User: The target is a ubiquinone-binding protein from unclassified Gammaproteobacteria, possibly just one domain of it: MHEVHRSALIPYTPQQMFDMVRDVERYPEFLSWVIDATTFEESETHQYASLALSVAGVRREIRTRNELIPGELLRLHLDQGPFQRFGGEWRFTDLGMGSRVELSLAFEFDNPVLVAAFGRGFVSVANRMVDDFCQRADVLYGG

The starting design is a 66-residue minibinder: MLSKFKIYFRDPYKKPKVLELYAIIKSKGIKAEYTESGGRLYIEVEDVTEEQQKEILKDLKELLKQ

Backbone model:
């Protein structure tokens, strides 16, 4: 079982940060390990996201079913992918002059023998996700 | 209980403001480290209350206005 717990303070609103994280189809623009991303069956409270990943030279696909509370929460549930378990959440807290952004992920790969390099690479990119999203927020919202 | 928060800056022209924020945070007795890594500038703070988190963000916004 792998766990990622990361948090940041950023001078943008919870809604701005939520909107950026929810906009999964933009991920290939700033995440080098995401080569394609689509969303479907989307509403204000629900979203499916399909990501084509390239990690350590290994290509895999993940699909998540996401629960949304706009400006507050995006919770991820595994629908399909190379995981025995995968889940987590993004949480966004209003602090007045900005927000606290928190990511919690927990996952376990379903085939540890075949793709050790993918597994180590995925853990690495998962630990950098908050960093990379905060950098993207500066690009989108920074003055 | 340990809680660490990163404050990120992409634009190198903001480095004087990042260092000023770091000095303000340190002057309040908050445990903090300034790091430059991979072309990124950030401050890590430890053991900050929600009130202190709000203060850090307020100070950041004031510096960015300049």
């Amino acid at each position: 079982m792998h766990e990622v717990h990361r948090s940041a303070l950023i001078p943008y609103t919870p809604q701005q940060m939520f909107d950026m994280v929810r906009d999964v189809e933009r991920y290939p623009e700033f995440l080098s390990w995401v080569i394609d991303a689509t969303t479907f069956e989307e509403s204000e409270t629900h979203q499916y996201a399909s990501l084509a990943l390239s990690v350590a030279g290994v290509r895999r696909e993940i699909r998540t079913r996401n629960e949304l509370i706009p400006g507050e929460l995006l919770r991820l549930h595994l629908d399909q992918g190379p995981f025995q378990r995968f889940g987590g959440e993004w949480r966004f807290t209003d602090l007045g002059m900005g927000s606290r952004v928190e990511l919690s992920l927990a996952f376990e790969f379903d085939n540890p023998v075949l793709v050790a390099a993918f597994g180590r690479g995925f853990v690495s990119v998962a630990n950098r996700m908050v960093d990379d999203f905060c950098q993207r927020a500066d690009v989108l919202y920074g003055g | 209980m340990l809680s660490k928060f990163k404050i990120y800056f992409r634009d190198p022209y903001k480095k004087p403001k990042v260092l000023e924020l770091y000095a303000i945070i340190k002057s309040k007795g908050i445990k903090a480290e300034y790091t430059e890594s991979g072309g990124r500038l950030y401050i890590e703070v430890e053991d900050v209350t929600e009130e202190q988190q709000k203060e850090i963000l307020k100070d950041l916004k004031e510096l960015l206005k300049q």

How does it sit?

Expert: The binder's first strand pairs with the target's strand at Ser7 and Leu9, its side chains reaching a target helix at Asp131 and Cys134. The binder's second helix covers target Leu9, Pro11, Leu95 and Met97. All structures and outcomes here are computed, not measured, with each effect reflecting a model's assessment of the interface.

User: Binder Tyr8 hydrogen-bonds to target Asp131, and binder Gln53 to target Arg100. What do Tyr8Phe and Gln53Glu do?

Expert: Predicted binding is reduced. Phe8 keeps tyrosine's packing against target Ala8, Asp131 and Cys134 but loses the hydrogen bond, while Glu53 forms a salt bridge with Arg100. Either replacement could be responsible, and the starting design stays.

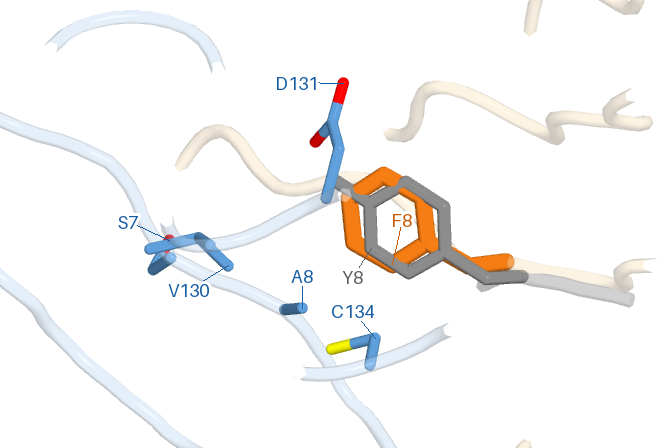
Tyr8Phe near target Ala8, Asp131 and Cys134, with the old side chain gray, the new one orange and target residues blue. Here and below, any dashes link polar atoms that lie close in one sampled model; a bond that most other predictions lack is treated as absent in the text.

User: What about Tyr8Phe with Lys4Tyr, Arg10Ala and Arg40Met? On the target, Lys4 grazes Ser7, Arg10 touches Asp138 and Val139, and Arg40 bonds with Asp132 and Gln135 near Arg128.

Expert: Predicted binding is improved, making this the best design so far. Tyr4 gains a backbone hydrogen bond to target Ser7, and Ala10 keeps the backbone bond to Asp138. Met40 retains only packing on Gln135. Removing repulsion from target Arg128 may help, though no replacement is isolated.

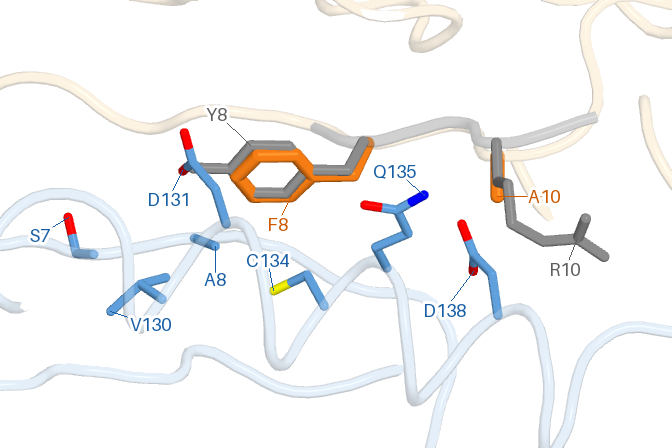
Tyr8Phe and Arg10Ala near target Asp131, Cys134 and Asp138.

User: Building on that, what of Phe8Ala and Ile56Leu? Phe8 lies against target Ala8, Asp131 and Cys134, and Ile56 against Leu9.

Expert: Predicted binding is sharply reduced. The binder's Ala8 only brushes target Cys134 and Asp138, and Leu56 scarcely reaches Leu9. Lost nonpolar packing at either position or both is the likely cause.

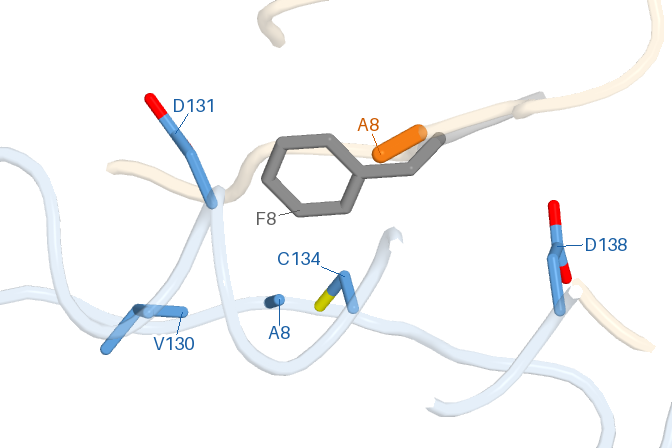
Phe8Ala near target Ala8, Asp131 and Cys134.

User: And Lys6Leu, Ile7Phe, Lys54Tyr and Leu57Glu? Lys6 forms a salt bridge with target Asp131, Ile7 grazes Leu9, Lys54 touches Leu95, and Leu57 nestles among Leu9, Ile10, Leu95, Met97 and Gly98.

Expert: These are predicted to diminish binding greatly, and no reliable pose emerges. Putting a charge into that hydrophobic patch is one plausible cause, and losing the salt bridge is another.

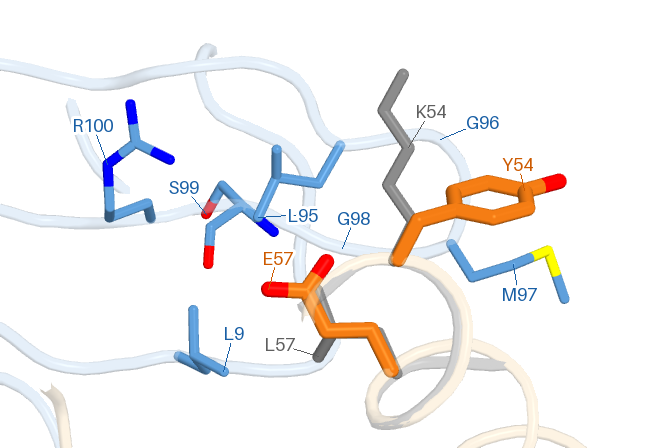
Leu57Glu and Lys54Tyr laid onto the earlier design's pose, near target Leu9, Leu95 and Met97.

User: Ile7 makes only slight contact with target Leu9. What does Ile7Glu do alone?

Expert: It reduces predicted binding. Glu7 has no steady target contact, the pose shifts, and binder Tyr4 and Phe5 lose their hold on target Ser7. Isoleucine may help position the strand.

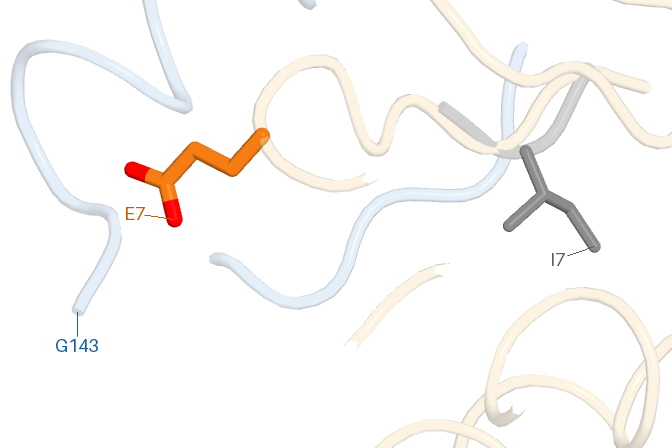
Ile7Glu near target Gly143, with the old binder laid onto the new pose.

User: What about Phe5Ala, Ala10Lys, Lys14Leu and Gln53Glu? On the target, Phe5 covers Ser7 through Leu9 and Arg100, Ala10 holds Asp138, Lys14 skims Gly143, and Gln53 meets Leu9 and Arg100.

Expert: Predicted binding is much reduced. The model cannot place this design with confidence, so there are no contacts to suggest which replacement matters.

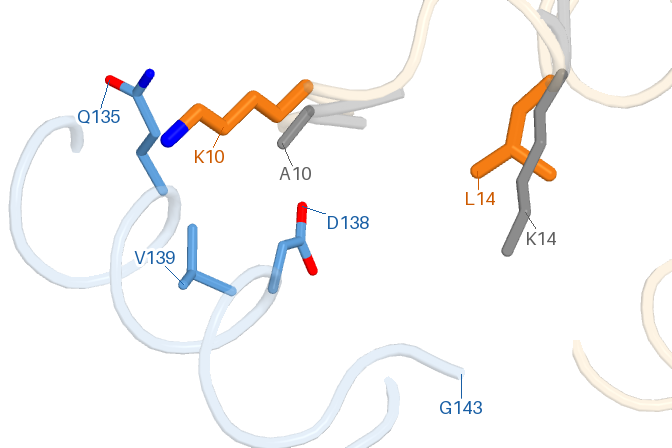
Ala10Lys and Lys14Leu laid onto the earlier design's pose, near target Asp138 and Gly143.

User: Glu50 rests on target Leu95 and forms a salt bridge with Arg100. How does Glu50Arg fare?

Expert: It is predicted to diminish binding. Arg50 gains a hydrogen bond to the backbone of target Asp94 but brings positive charge close to Arg100, and that repulsion probably outweighs the gain.

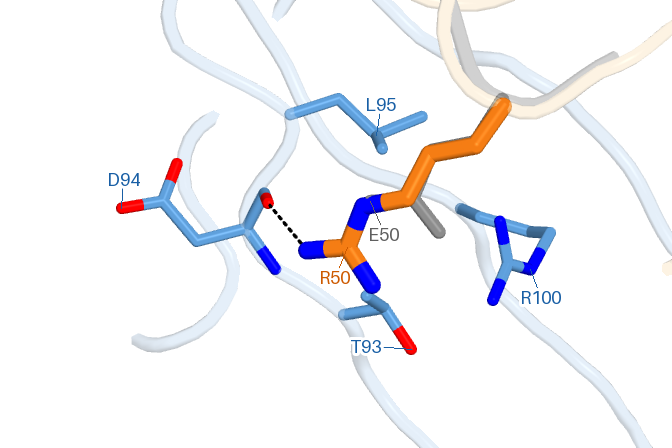
Glu50Arg near target Asp94, Leu95 and Arg100.

User: And Phe5Ala alone, given the ring's contacts with target Ser7, Ala8, Leu9 and Arg100?

Expert: It is predicted to boost binding and joins the best design so far. Ala5 touches only Ser7, and both binder Tyr4's backbone bond and Glu50's salt bridge disappear. The contacts do not explain the gain.

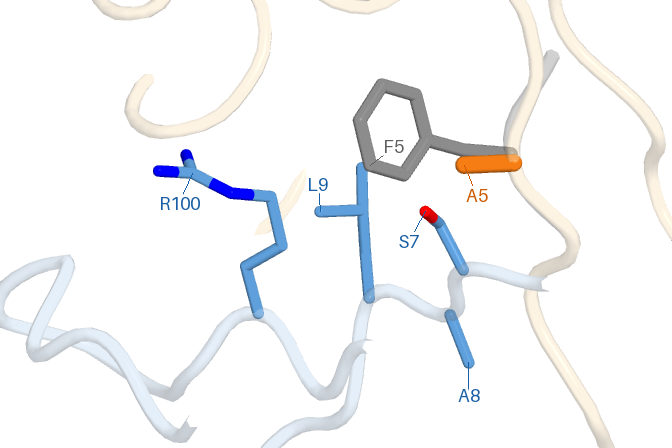
Phe5Ala near target Ser7, Leu9 and Arg100.

User: From there, what about Lys6Pro and Ala10Arg? Lys6 bonds to the backbone of target Ser7 and Leu9 and pairs with Asp131, while Ala10's backbone bonds to Asp138.

Expert: Predicted binding is reduced. Pro6 merely rests on target Ala8 and Arg10 hardly meets Asp138, though binder Tyr42 now bonds to Asp131. Proline lacks a backbone amide hydrogen, which probably disrupts strand pairing.

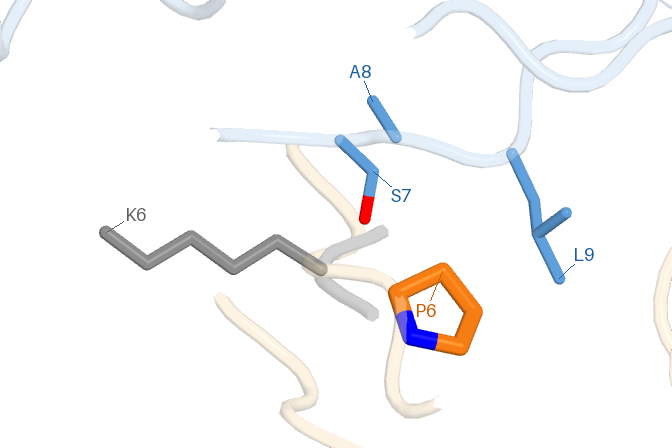
Lys6Pro near target Ser7, Ala8 and Leu9, with the old binder laid onto the new pose.

User: What of Ala5Leu, Ile7Tyr, Lys54Met and Lys61Trp? The old residues touch target Ser7, Leu9 (lightly), Leu95, and Pro11 with Met97, respectively.

Expert: Predicted binding is heavily reduced. Leu5 and Tyr7 make only glancing contacts, Met54 stays on target Leu95, and Trp61 keeps Met97 but loses both packing and a hydrogen bond at Pro11. The added bulk may fit poorly.

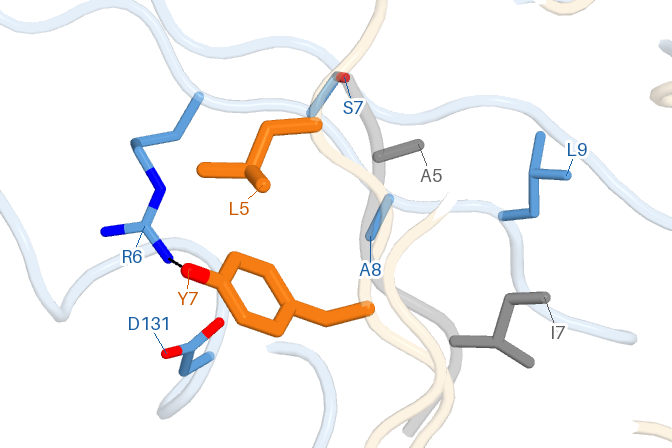
Ala5Leu and Ile7Tyr near target Ser7, Ala8 and Leu9.

User: And Lys54Met with Leu57Phe? Lys54 touches target Leu95, and Leu57 fills the patch between Leu9 and Met97.

Expert: The pair is predicted to diminish binding severely, leaving no dependable pose. A rigid ring may be too large for leucine's place, although Met54 could contribute.

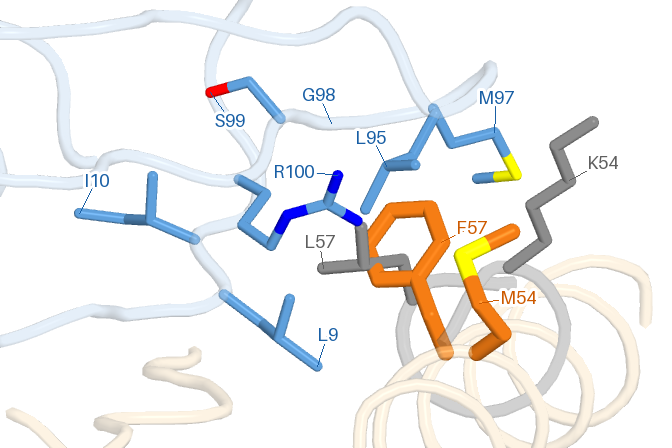
Leu57Phe and Lys54Met near target Leu9, Leu95 and Met97.

User: Lys61 touches target Pro11 and Met97, bonding to Pro11's backbone. What does Lys61Asn do?

Expert: Predicted binding is essentially unchanged, and lysine stays. Asn61 rests on target Met97 and bonds to its backbone instead, apparently an even trade.

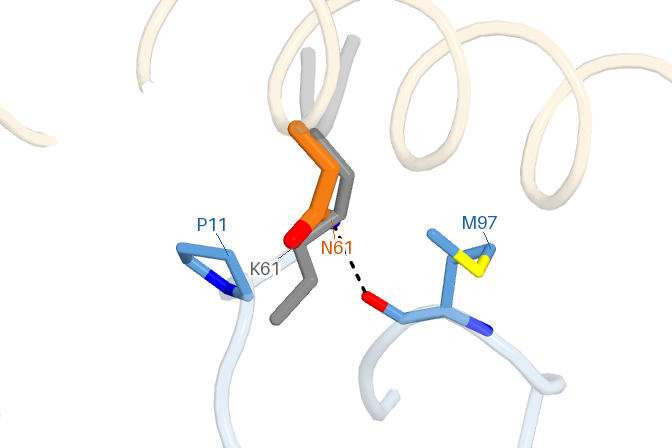
Lys61Asn near target Pro11 and Met97.

User: Neither binder Ser3 nor Val18 steadily touches the target. What about Ser3Lys and Val18Ala?

Expert: Predicted binding is improved, and both enter the best design so far. Neither new residue makes steady contact, but binder Leu64 now meets target Pro11. The effect may be indirect, and its cause is unclear.

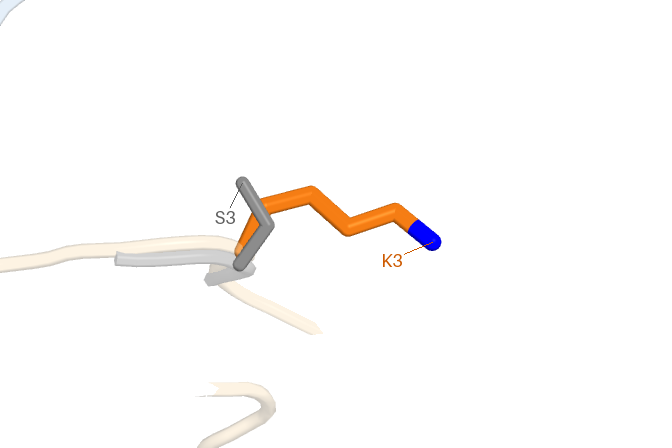
Ser3Lys, with no target residue close enough to be drawn.

User: On that design, what of Lys6Gln, Glu50Tyr, Leu57Phe and Leu60Ile? The old residues contact target Asp131, Leu95, the patch around Leu9, and Pro11, respectively.

Expert: Predicted binding is greatly reduced, with no trustworthy pose. Crowding by Phe57 is again a suspect, as is the loss of Lys6's charge.

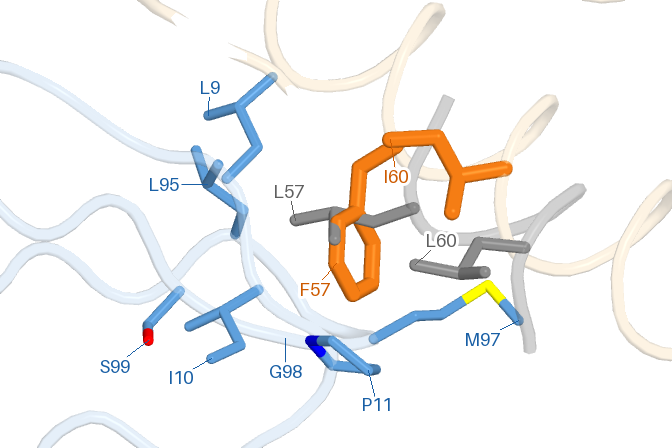
Leu57Phe and Leu60Ile near target Leu9, Pro11 and Met97.

User: What about Ala5Ser, Ala10Lys, Asp11Asn and Gln53Glu? Ala5 touches target Ser7, Ala10 holds Asp138, Asp11 has no steady partner, and Gln53 bonds to Arg100.

Expert: Together they reduce predicted binding. Ser5 bonds to target Ser7 and Glu53 pairs with Arg100, but Lys10 loses the backbone bond to Asp138, and binder Leu2 leaves Ser7 and Arg100. Those losses may outweigh the new polar contacts.

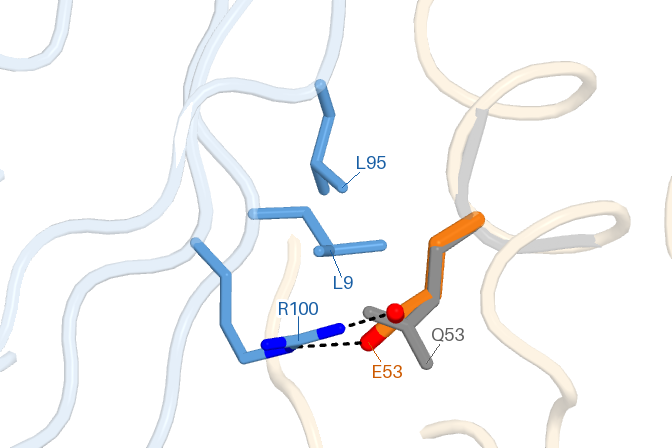
Gln53Glu near target Leu9, Leu95 and Arg100.

User: And Phe9Met, Ala10Pro, Glu50Asp and Leu57Val? Phe9 grazes target Asp138, Ala10 bonds to it, Glu50 touches Leu95, and Leu57 occupies the hydrophobic patch.

Expert: Predicted binding is about the same, so none is kept. Met9 has no steady contact, Pro10 loses the backbone bond, and Asp50 forms a salt bridge with target Arg100. Val57 still reaches Leu9, Leu95, Met97 and Gly98, suggesting that a smaller aliphatic residue fits, though gains and losses may cancel.

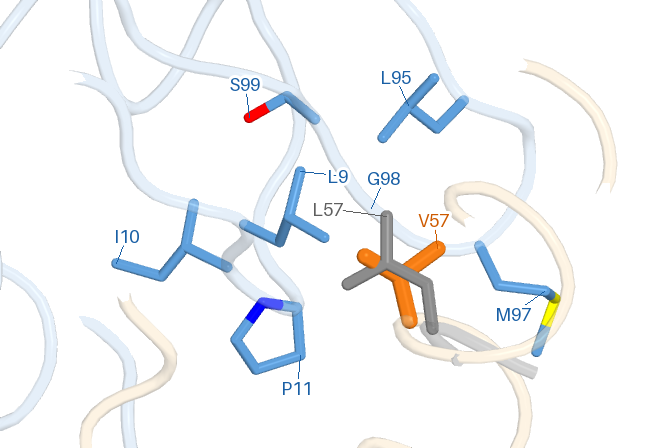
Leu57Val near target Leu9, Leu95 and Met97.

User: What does Lys61Asn do now that Lys3 and Ala18 are present? Lys61 still contacts target Pro11 and Met97.

Expert: It leaves predicted binding practically unchanged and is not kept. The hydrogen bond again moves to target Met97's backbone, which seems to serve equally well.

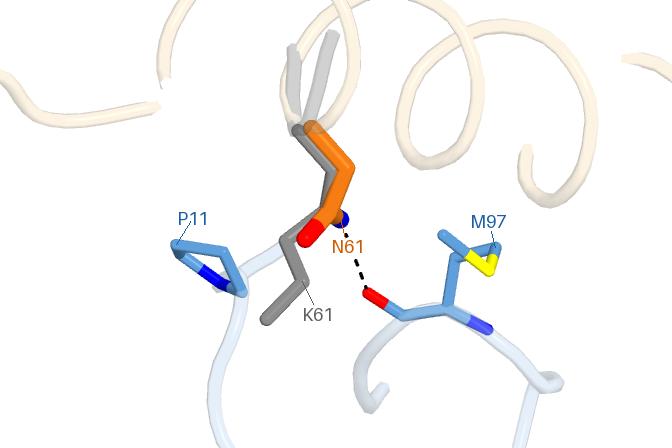
Lys61Asn beside target Pro11 and Met97.

User: Which design is best overall?

Expert: The one carrying Ser3Lys, Lys4Tyr, Phe5Ala, Tyr8Phe, Arg10Ala, Val18Ala and Arg40Met, whose predicted binding is greatly improved over the start: MLKYAKIFFADPYKKPKALELYAIIKSKGIKAEYTESGGMLYIEVEDVTEEQQKEILKDLKELLKQ

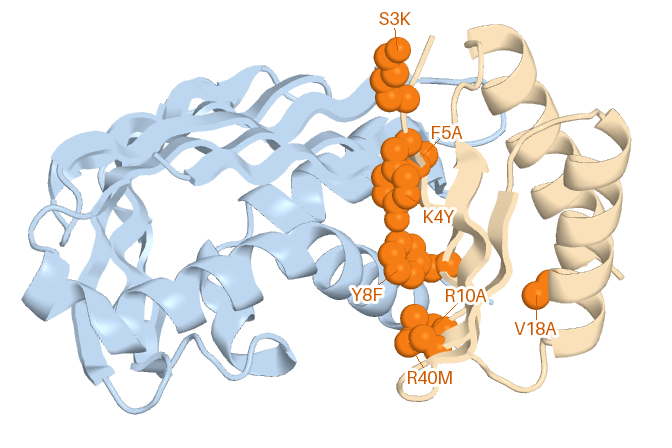
The final complex, with the target pale blue, the binder pale orange and side chains that differ from the start as orange spheres.

User: What does this target want from a binder?

Expert: The predictions favor a strand paired with target Ser7 and Leu9, carrying small Ala5, hydrophobic Ile7, Lys6 to meet target Asp131, and an aromatic residue at position 8 against Cys134. Binder Ala10 and Met40 suit target Asp138 and Gln135, though neither is tested alone.

On the binder's helix, they favor aliphatic residues at 56, 57, 60 and 64 over target Leu9, Pro11, Leu95 and Met97, and neutral Gln53 beside Arg100. Position 61 accepts lysine or asparagine.

They disfavor glutamate at binder position 7 and arginine at 50. On evidence from combined replacements only, they also argue against losing Lys6, shrinking Phe8, placing glutamate at 53, and putting a charge or an aromatic ring at 57.